Varying an antibody Fv against a bacterial DRBM domain-containing protein

The starting design was an antibody Fv modelled against a DRBM domain-containing protein from Pseudomonadota, or possibly one domain of it. It sat across strands and neighbouring helices of the target, using CDR-H3 and all three VL CDRs. Every structure and binding effect described here was computed, and none was measured.

Target: MKKADPVLNYEEFPHLCYDVVKIEKAELPSGGSNGTCYRYVVANSVSSVTGYRQGTKREVTQYCAALIVDLNLRTIPKKKV

Starting design: VH: QVQLQQWGAGLLKPSETLSLTCAVYGGSLSGYYWSWIRQPPGKGLEWIGEIDHSGSTNYNPSLKSRVTMSVDTSKNQFSLKVSSVTAADTAVYFCARALGRGLWLDVWGKGTTVTVSS VL: QSVLTQPPSASGTPGQRVSISCSGSSSNIGFASVWWYQQLPGTAPKLLIFHNNVRPSGVPDRFSGSKSGTSASLAISGLRSEDEADYYCAARDVDLGMNVFGTGTKVTVL

The predicted pose of the binder on its target:
């Protein structure tokens, strides 16, 4: 049986909550790539994550949504039981 | 508790420059973004822009040519200027604290009514 | 032209459930988290909901938020007279590079 996901303490640590800042069309840093690439920035009050991802805007947006979930799980303290 | 107190001239003539100041009590400017939002009479909220403690800004593109925001870290204050005002700039102006670059505006000033007369 | 559209009004009697819709696009609600604000008459807005459905400390659990596709909803269960206020959704719009508010909904308690 899979355990339930932890409950994050957003209420006491809202400054640690990541959200999207930017997704913009870009060229890969290495250059010469075929296909569409996007530069993304996701951030909270104290930190930001910048990266590049090849794909459609929809695919990169979905990636950023999953990245935000993972960052919040690793960054926001869990509530005590 | 963090509190915001705001002030500035409330009555302007067309073409004048609106100037508002917001003071932060019980907290630091660093670690947050500081926003201005306005609300014309009987209408909704309009985001004007944000500034961090280093003076880095991001403005509403429709207002960007007339808007300047600044910080004074020694006084723990941030400010808004809107040049070349018209009747369309008549509104209640709020300062607010923003967590991150999202819309967590968790502390608000009480508002300053600005009227641009004919 | 508002980017986020809300019904201009909603009403209910005490104890009822009222829902407020917020319609956006892929550049805002379809992408970014949704925020909700309560504005009591003559006051500054107060944050009710962040991150689509999270209540800050001190917000009653009768307020709930949800998001699906490019739309969001605020629900008020167990409606009380003190809930009579204006309610605004908000989101980041990545195409405009700015934060946007919804058109606002006046909730009336009958």
């Amino acid at each position: 049986m899979k355990k339930a996901d932890p409950v994050l303490n957003y209420e006491e640590f809202p400054h640690l909550c990541y959200d999207v800042v930017k997704i913009e069309k870009a060229e890969l840093p290495s250059g010469g790539s075929n296909g569409t690439c996007y530069r993304y920035v996701v951030a909270n009050s104290v930190s930001s994550v910048t990266g590049y991802r090849q794909g459609t805007k929809r695919e990169v947006t979905q990636y950023c949504a999953a990245l935000i979930v993972d960052l919040n799980l690793r960054t926001i303290p869990k509530k005590k039981v | 508790q963090v509190q915001l107190q705001q002030w500035g001239a409330g009555l302007l003539k067309p073409s004048e420059t609106l100037s508002l100041t917001c003071a932060v009590y019980g907290g630091s400017l660093s670690g947050y973004y500081w926003s201005w939002i306005r609300q014309p009479p009987g209408k909704g909220l309009e985001w004007i822009g944000e500034i961090d403690h280093s003076g880095s800004t991001n403005y509403n593109p429709s207002l960007k040519s007339r808007v300047t925001m600044s910080v004074d870290t020694s006084k723990n204050q941030f400010s808004l200027k809107v040049s070349s005002v018209t009747a369309a700039d008549t509104a209640v102006y709020f300062c607010a604290r923003a967590l991150g670059r999202g819309l967590w505006l968790d502390v608000w000033g009480k508002g300053t009514t600005v009227t641009v007369s004919s | 032209q508002s980017v986020l559209t809300q019904p201009p009004s909603a009403s209910g009697t005490p104890g009822q459930r009222v829902s407020i819709s917020c319609s956006g696009s892929s550049s805002n609600i379809g992408f970014a988290s949704v925020w909700w604000y309560q504005q009591l008459p003559g006051t500054a807005p107060k944050l009710l909901i962040f991150h689509n459905n999270v209540r800050p400390s001190g917000v009653p659990d009768r307020f709930s938020g949800s998001k699906s596709g490019t739309s969001a909803s605020l629900a008020i269960s167990g409606l009380r007279s003190e809930d009579e206020a204006d309610y605004y959704c908000a989101a980041r719009d990545v195409d405009l590079g700015m934060n946007v508010f919804g058109t606002g909904t006046k909730v009336t308690v009958l």

Numbering runs sequentially along each chain. Antibody residues are labelled VH or VL, and unlabelled residues belong to the target.

In CDR-H3, VH Leu99 and VH Trp104 rested on Pro14, VH Arg101 lay against Val21, and the backbone of VH Gly100 hydrogen-bonded to Ser45. VL Phe31 covered Val20, Ile23 and Thr61, while VL Phe50, VL His51 and VL Val54 gathered around Tyr10. VL Ser33 hydrogen-bonded to Asp19, and VL Asp95 formed a salt bridge with Lys57.

Against the target, the VL G30A/A32K/S33D/R92A mutant was predicted to perform worse than the start. It could not be placed reliably, so its contacts were unknown. Turning the serine that bonded to Asp19 into another acid may have caused repulsion, though any of the four mutations could have contributed.

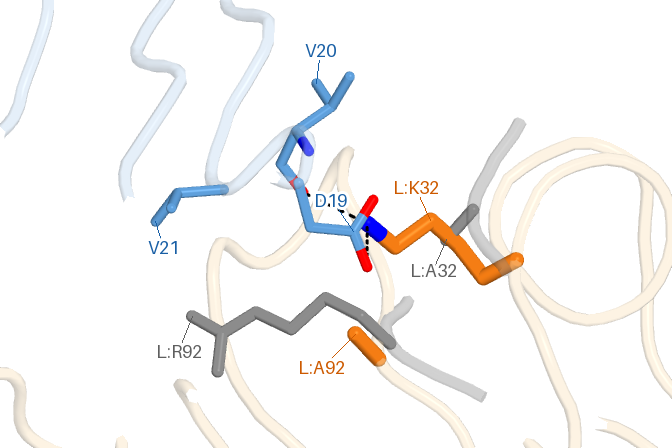
VL A32K and R92A beside Asp19, Val20 and Val21, with old side chains in gray, new ones in orange and target residues in blue. Each close-up shows one of several predicted models, with close polar atoms joined by dashes; a bond that most other predictions lack is treated as absent in the text.

With VH R101Y and VL F31R/S33R in place, the binder underperformed the start in the predictions. No dependable binding position emerged. The mutations replaced side chains that met Val21, the Val20 patch and Asp19, and two long, charged arginines may have been hard to accommodate in CDR-L1.

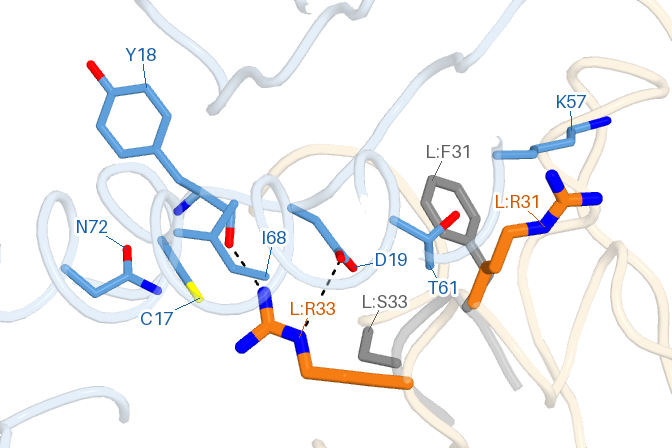
VL F31R and S33R, with target residues including Asp19, Lys57 and Thr61.

Given VL F31I/V54Y/D95S/G97P, the binder was expected to bind better, and this mutant became the current lead. VL Ile31 kept Val20 and Thr61 while trading Ile23 for Ala65, and VL Tyr54 reached Glu11 as well as Tyr10. VL Ser95 replaced the Lys57 salt bridge with a hydrogen bond, and VL Pro97 met Lys22, where glycine had made no lasting contact. The unchanged VL Val94 gained packing against Val21 and a backbone-to-backbone hydrogen bond with Ile23. Proline may have steadied CDR-L3 along that strand, but the credit belonged to the whole set.

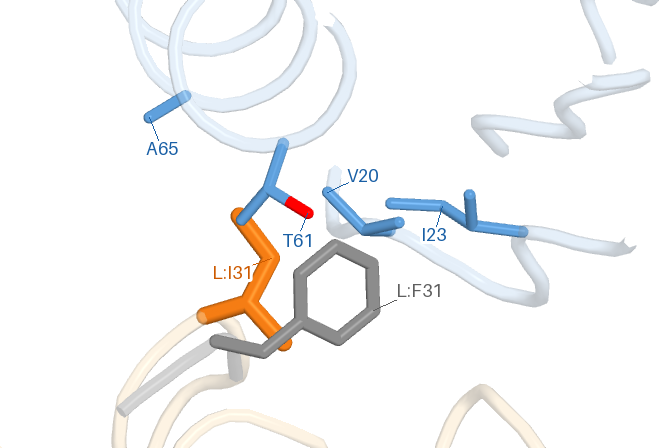
VL F31I among the target's Val20, Ile23, Thr61 and Ala65.

The VL H51F mutant was computed to perform worse than the current lead. Phenylalanine touched Tyr10 and Cys17 just as histidine had, but VL Tyr54 lost Glu11. The larger, nonpolar ring may have nudged CDR-L2 out of position.

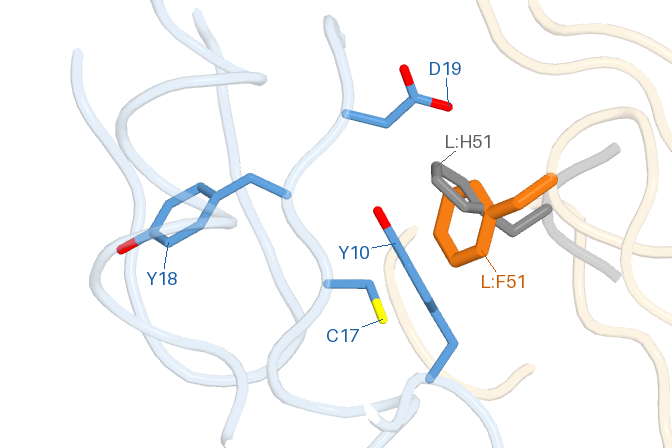
VL H51F beside the target's Tyr10, Cys17, Tyr18 and Asp19.

With VL I31E in place, predicted binding fell far below that of the current lead. Isoleucine had nestled among Val20, Thr61 and Ala65, whereas the mutant found no convincing placement. Burying a carboxylate on that largely nonpolar patch would probably strip away its water with little in return.

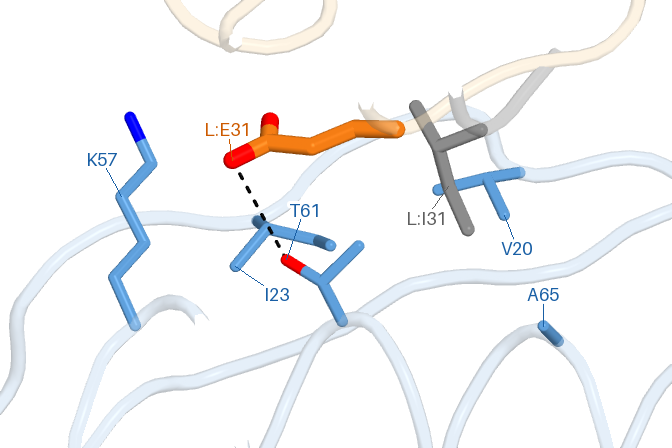
VL I31E with the target's Val20, Ile23, Lys57, Thr61 and Ala65.

A binder given VH L99Y was expected to bind about as well as the current lead, so leucine stayed. Both side chains leaned on His15, suggesting that the site had room for a ring but gained little from it.

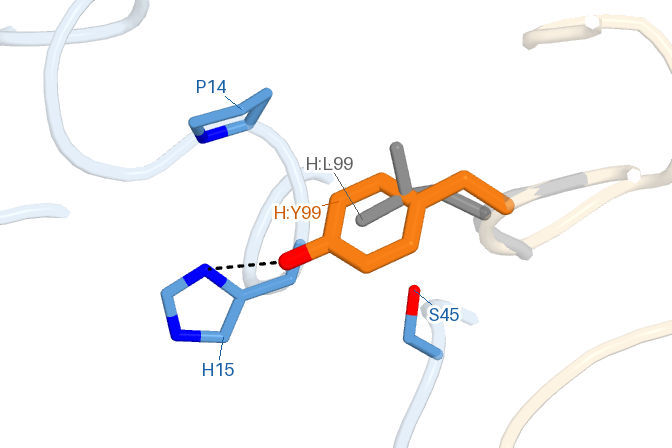
VH L99Y near the target's Pro14, His15 and Ser45.

Against the target, the VL R92E mutant performed far worse in the modelling, and its position was uncertain. In the current lead, VL Arg92 lay against Val21 and hydrogen-bonded to its backbone. Glutamate is shorter, oppositely charged and unable to donate such a bond, which plausibly explained the drop.

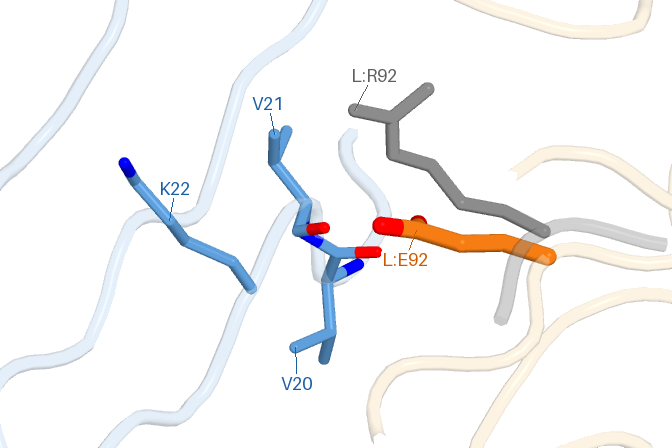
VL R92E, laid onto the current lead's pose, beside the target's Val20, Val21 and Lys22.

Carrying VH R101G and VL A32L/F50Y, the binder was predicted to underperform the current lead by a wide margin. There was no trustworthy complex to inspect. Glycine removed a side chain from Val21, leucine added bulk where alanine had only grazed Asp19, and tyrosine added a hydroxyl to the ring against Tyr10 and Pro14. Their effects could not be separated.

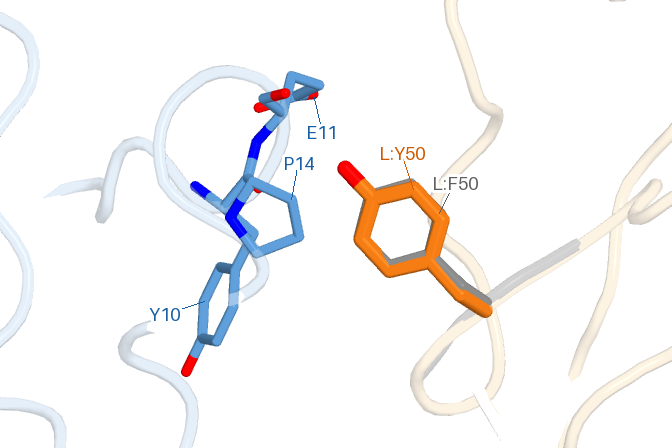
VL F50Y, laid onto the current lead's pose, near the target's Tyr10, Glu11 and Pro14.

Given VH G100I, the binder was expected to bind much as before, and the mutation was not kept. Glycine's backbone hydrogen bond to Ser45 gave way to isoleucine packing against Asn44 and Ser45, apparently an even trade.

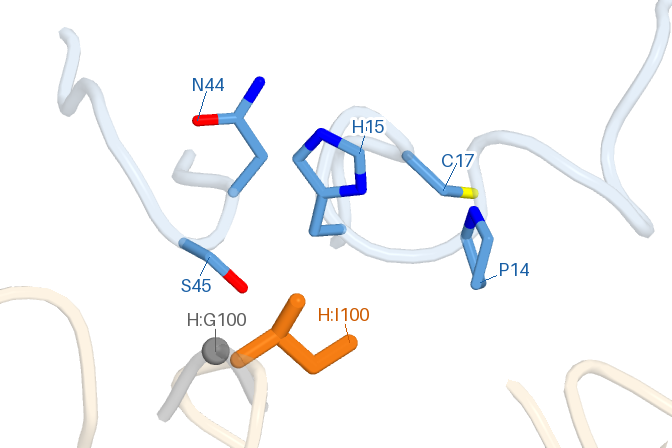
VH G100I with target residues including Asn44 and Ser45.

The mutant combining VH W104M with VL Y54F/V94Y was predicted to perform worse than the current lead. VH Met104 still met Pro14, and VL Phe54 still met Tyr10 and Glu11. VL Tyr94 kept the backbone bond to Ile23 and added a hydrogen bond to Thr61, but it left Val21, and VL Ser95 lost its bond to Lys57. Those losses may have mattered, although no mutation was isolated.

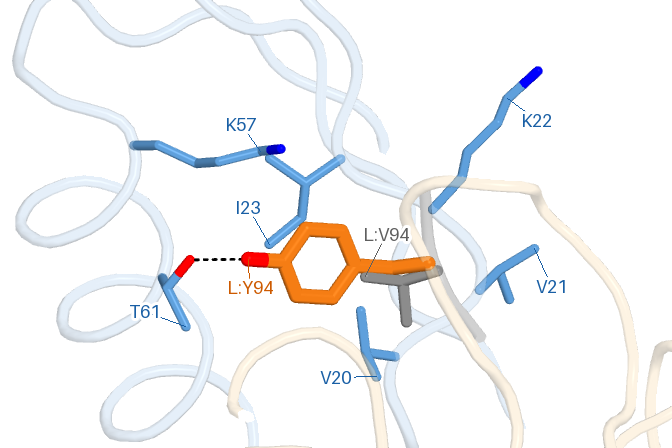
VL V94Y alongside the target's Val20 to Ile23, Lys57 and Thr61.

With VH R101E in place, the binder outperformed the current lead in the predictions and replaced it. Glutamate lay against Val21 as arginine had. Around it, the backbone hydrogen bond to Ser45 passed from VH Gly100 to VH Leu99, and VH Leu103 reached Asn44. No new salt bridge appeared, so the benefit may have come from CDR-H3 settling differently.

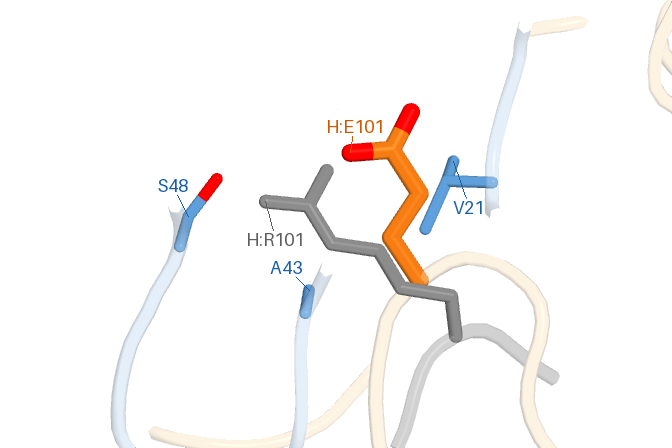
VH R101E near the target's Val21, Ala43 and Ser48.

Given VL I31M, this new lead was expected to bind far worse. The mutant had no reliable placement, even though methionine is also hydrophobic. The patch formed by Val20, Thr61 and Ala65 seemed to prefer compact, branched isoleucine to a longer, flexible chain.

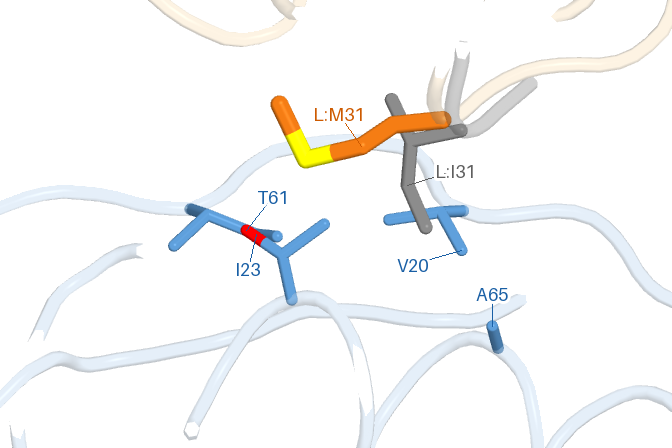
VL I31M, laid onto the current lead's pose, among the target's Val20, Ile23, Thr61 and Ala65.

The mutant with VH L103T/W104F and VL H51I/Y54V was computed to perform on par with the current lead, and was not carried forward. VH Thr103 let go of Asn44, VH Phe104 only brushed Pro14 where tryptophan had covered Pro14 and Cys17, and VL Phe50 lost Tyr10. VL Ile51 and VL Val54 kept their predecessors' partners. The contacts did not explain why a sparser interface fared as well.

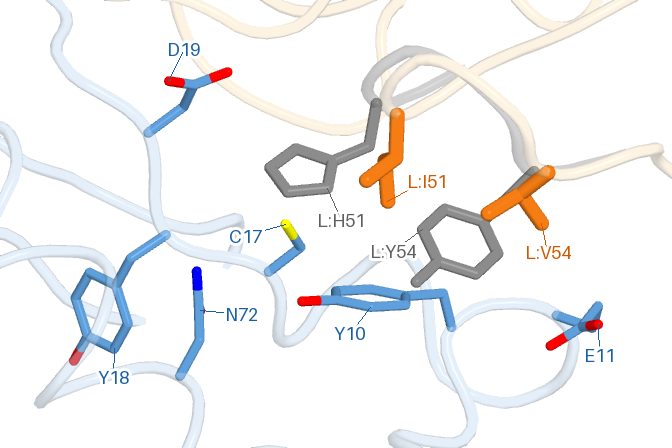
VL H51I and Y54V, with target residues including Tyr10, Glu11 and Cys17.

With VL V94I in place, modelled binding fell far short of the current lead. Valine had run along Val20, Val21, Lys22 and Ile23, bonding to the Ile23 backbone. Isoleucine touched only Lys22 and Ile23, without that bond. The Fv shifted, VH Leu99 lost His15, and VL Pro97 lost Lys22. One extra carbon on a branched side chain apparently spoiled the fit, yet size alone was an unlikely cause, since tyrosine here had preserved the backbone bond.

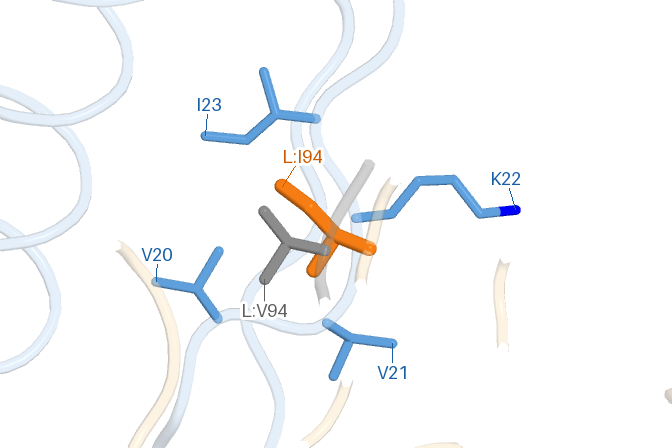
VL V94I along the target's Val20, Val21, Lys22 and Ile23.

Given VH D52N/E101P and VL Y54V, the binder was expected to bind better, and it became the current lead. VH Pro101 kept Val21 and added Ala43, VL Val54 retained Tyr10 and Glu11, and VL His51 gained a hydrogen bond to Tyr10. VH position 52 made no consistent target contact before or after. Proline may have stiffened CDR-H3 while offering a nonpolar ring to two nonpolar partners, but its share of the gain was unknown.

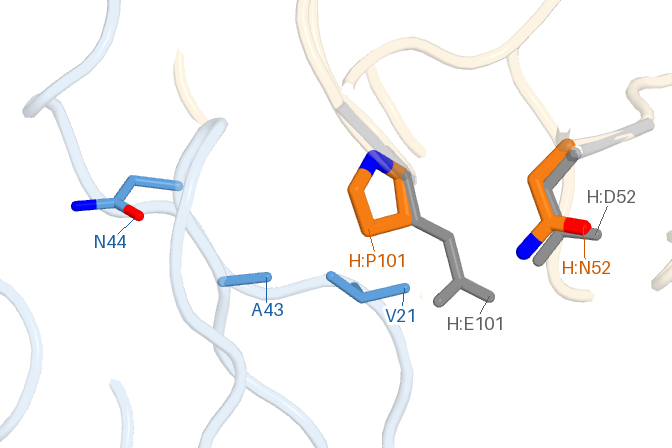
VH E101P and D52N, with the target's Val21, Ala43 and Asn44.

Against the target, the mutant with VH P101R/W104L and VL V54E was predicted to perform far worse than the current lead. Its placement was unresolved. It gave up the proline on Val21 and Ala43 and the tryptophan on Pro14 and Cys17, and introduced an acid that Glu11 might repel. Earlier leads had accommodated VH Arg101, so that mutation alone seemed an incomplete explanation.

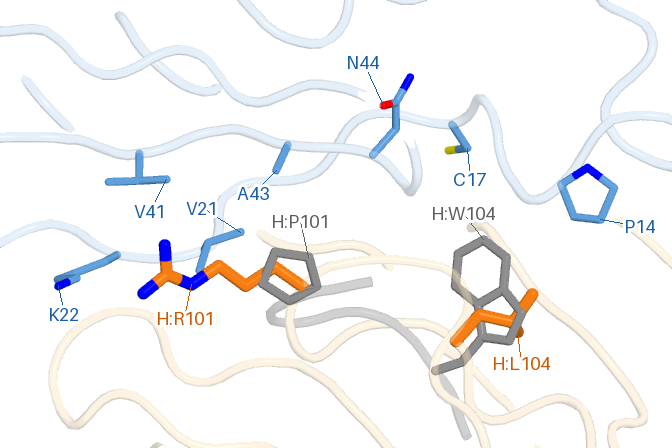
VH P101R and W104L, with target residues including Pro14, Cys17, Val21 and Ala43.

The best design overall carried VH D52N/R101P and VL F31I/D95S/G97P, with VL position 54 back at its original valine. It was predicted to bind far better than the start, and its interface was modelled with confidence.

Final design: VH: QVQLQQWGAGLLKPSETLSLTCAVYGGSLSGYYWSWIRQPPGKGLEWIGEINHSGSTNYNPSLKSRVTMSVDTSKNQFSLKVSSVTAADTAVYFCARALGPGLWLDVWGKGTTVTVSS VL: QSVLTQPPSASGTPGQRVSISCSGSSSNIGIASVWWYQQLPGTAPKLLIFHNNVRPSGVPDRFSGSKSGTSASLAISGLRSEDEADYYCAARDVSLPMNVFGTGTKVTVL

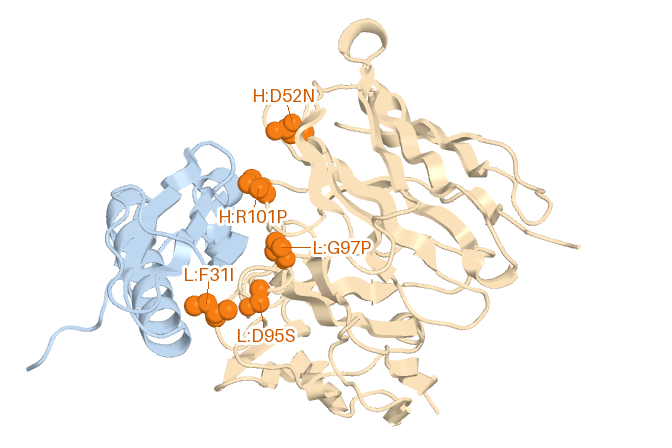
The whole final complex, with the target in pale blue, the binder in pale orange and side chains that differ from the start as orange spheres.

The predictions favored a binder that fitted closely along the target's strand from Asp19 to Ile23. That meant VL Ser33 bonding to Asp19, VL Arg92 bonding to the Val21 backbone, and a small, branched VL Val94 pairing backbones with Ile23. Beside them, compact, hydrophobic VL Ile31 sat between Val20 and the helix bearing Thr61, Cys64 and Ala65. VL Ser95 at Lys57, VL Pro97 at Lys22 and VH Pro101 at Val21 and Ala43 were also favored, though only tested in combinations.

Around Tyr10, Pro14 and His15, the preferred design used aromatic and nonpolar side chains at VL 50 and 54 and VH 99 and 104, plus histidine at VL 51, and this side tolerated more variation. The predictions argued against glutamate or methionine at VL 31, glutamate at VL 92, isoleucine at VL 94 and, less strongly, phenylalanine at VL 51. Near the strand, they favored keeping a side chain's shape as well as its chemistry.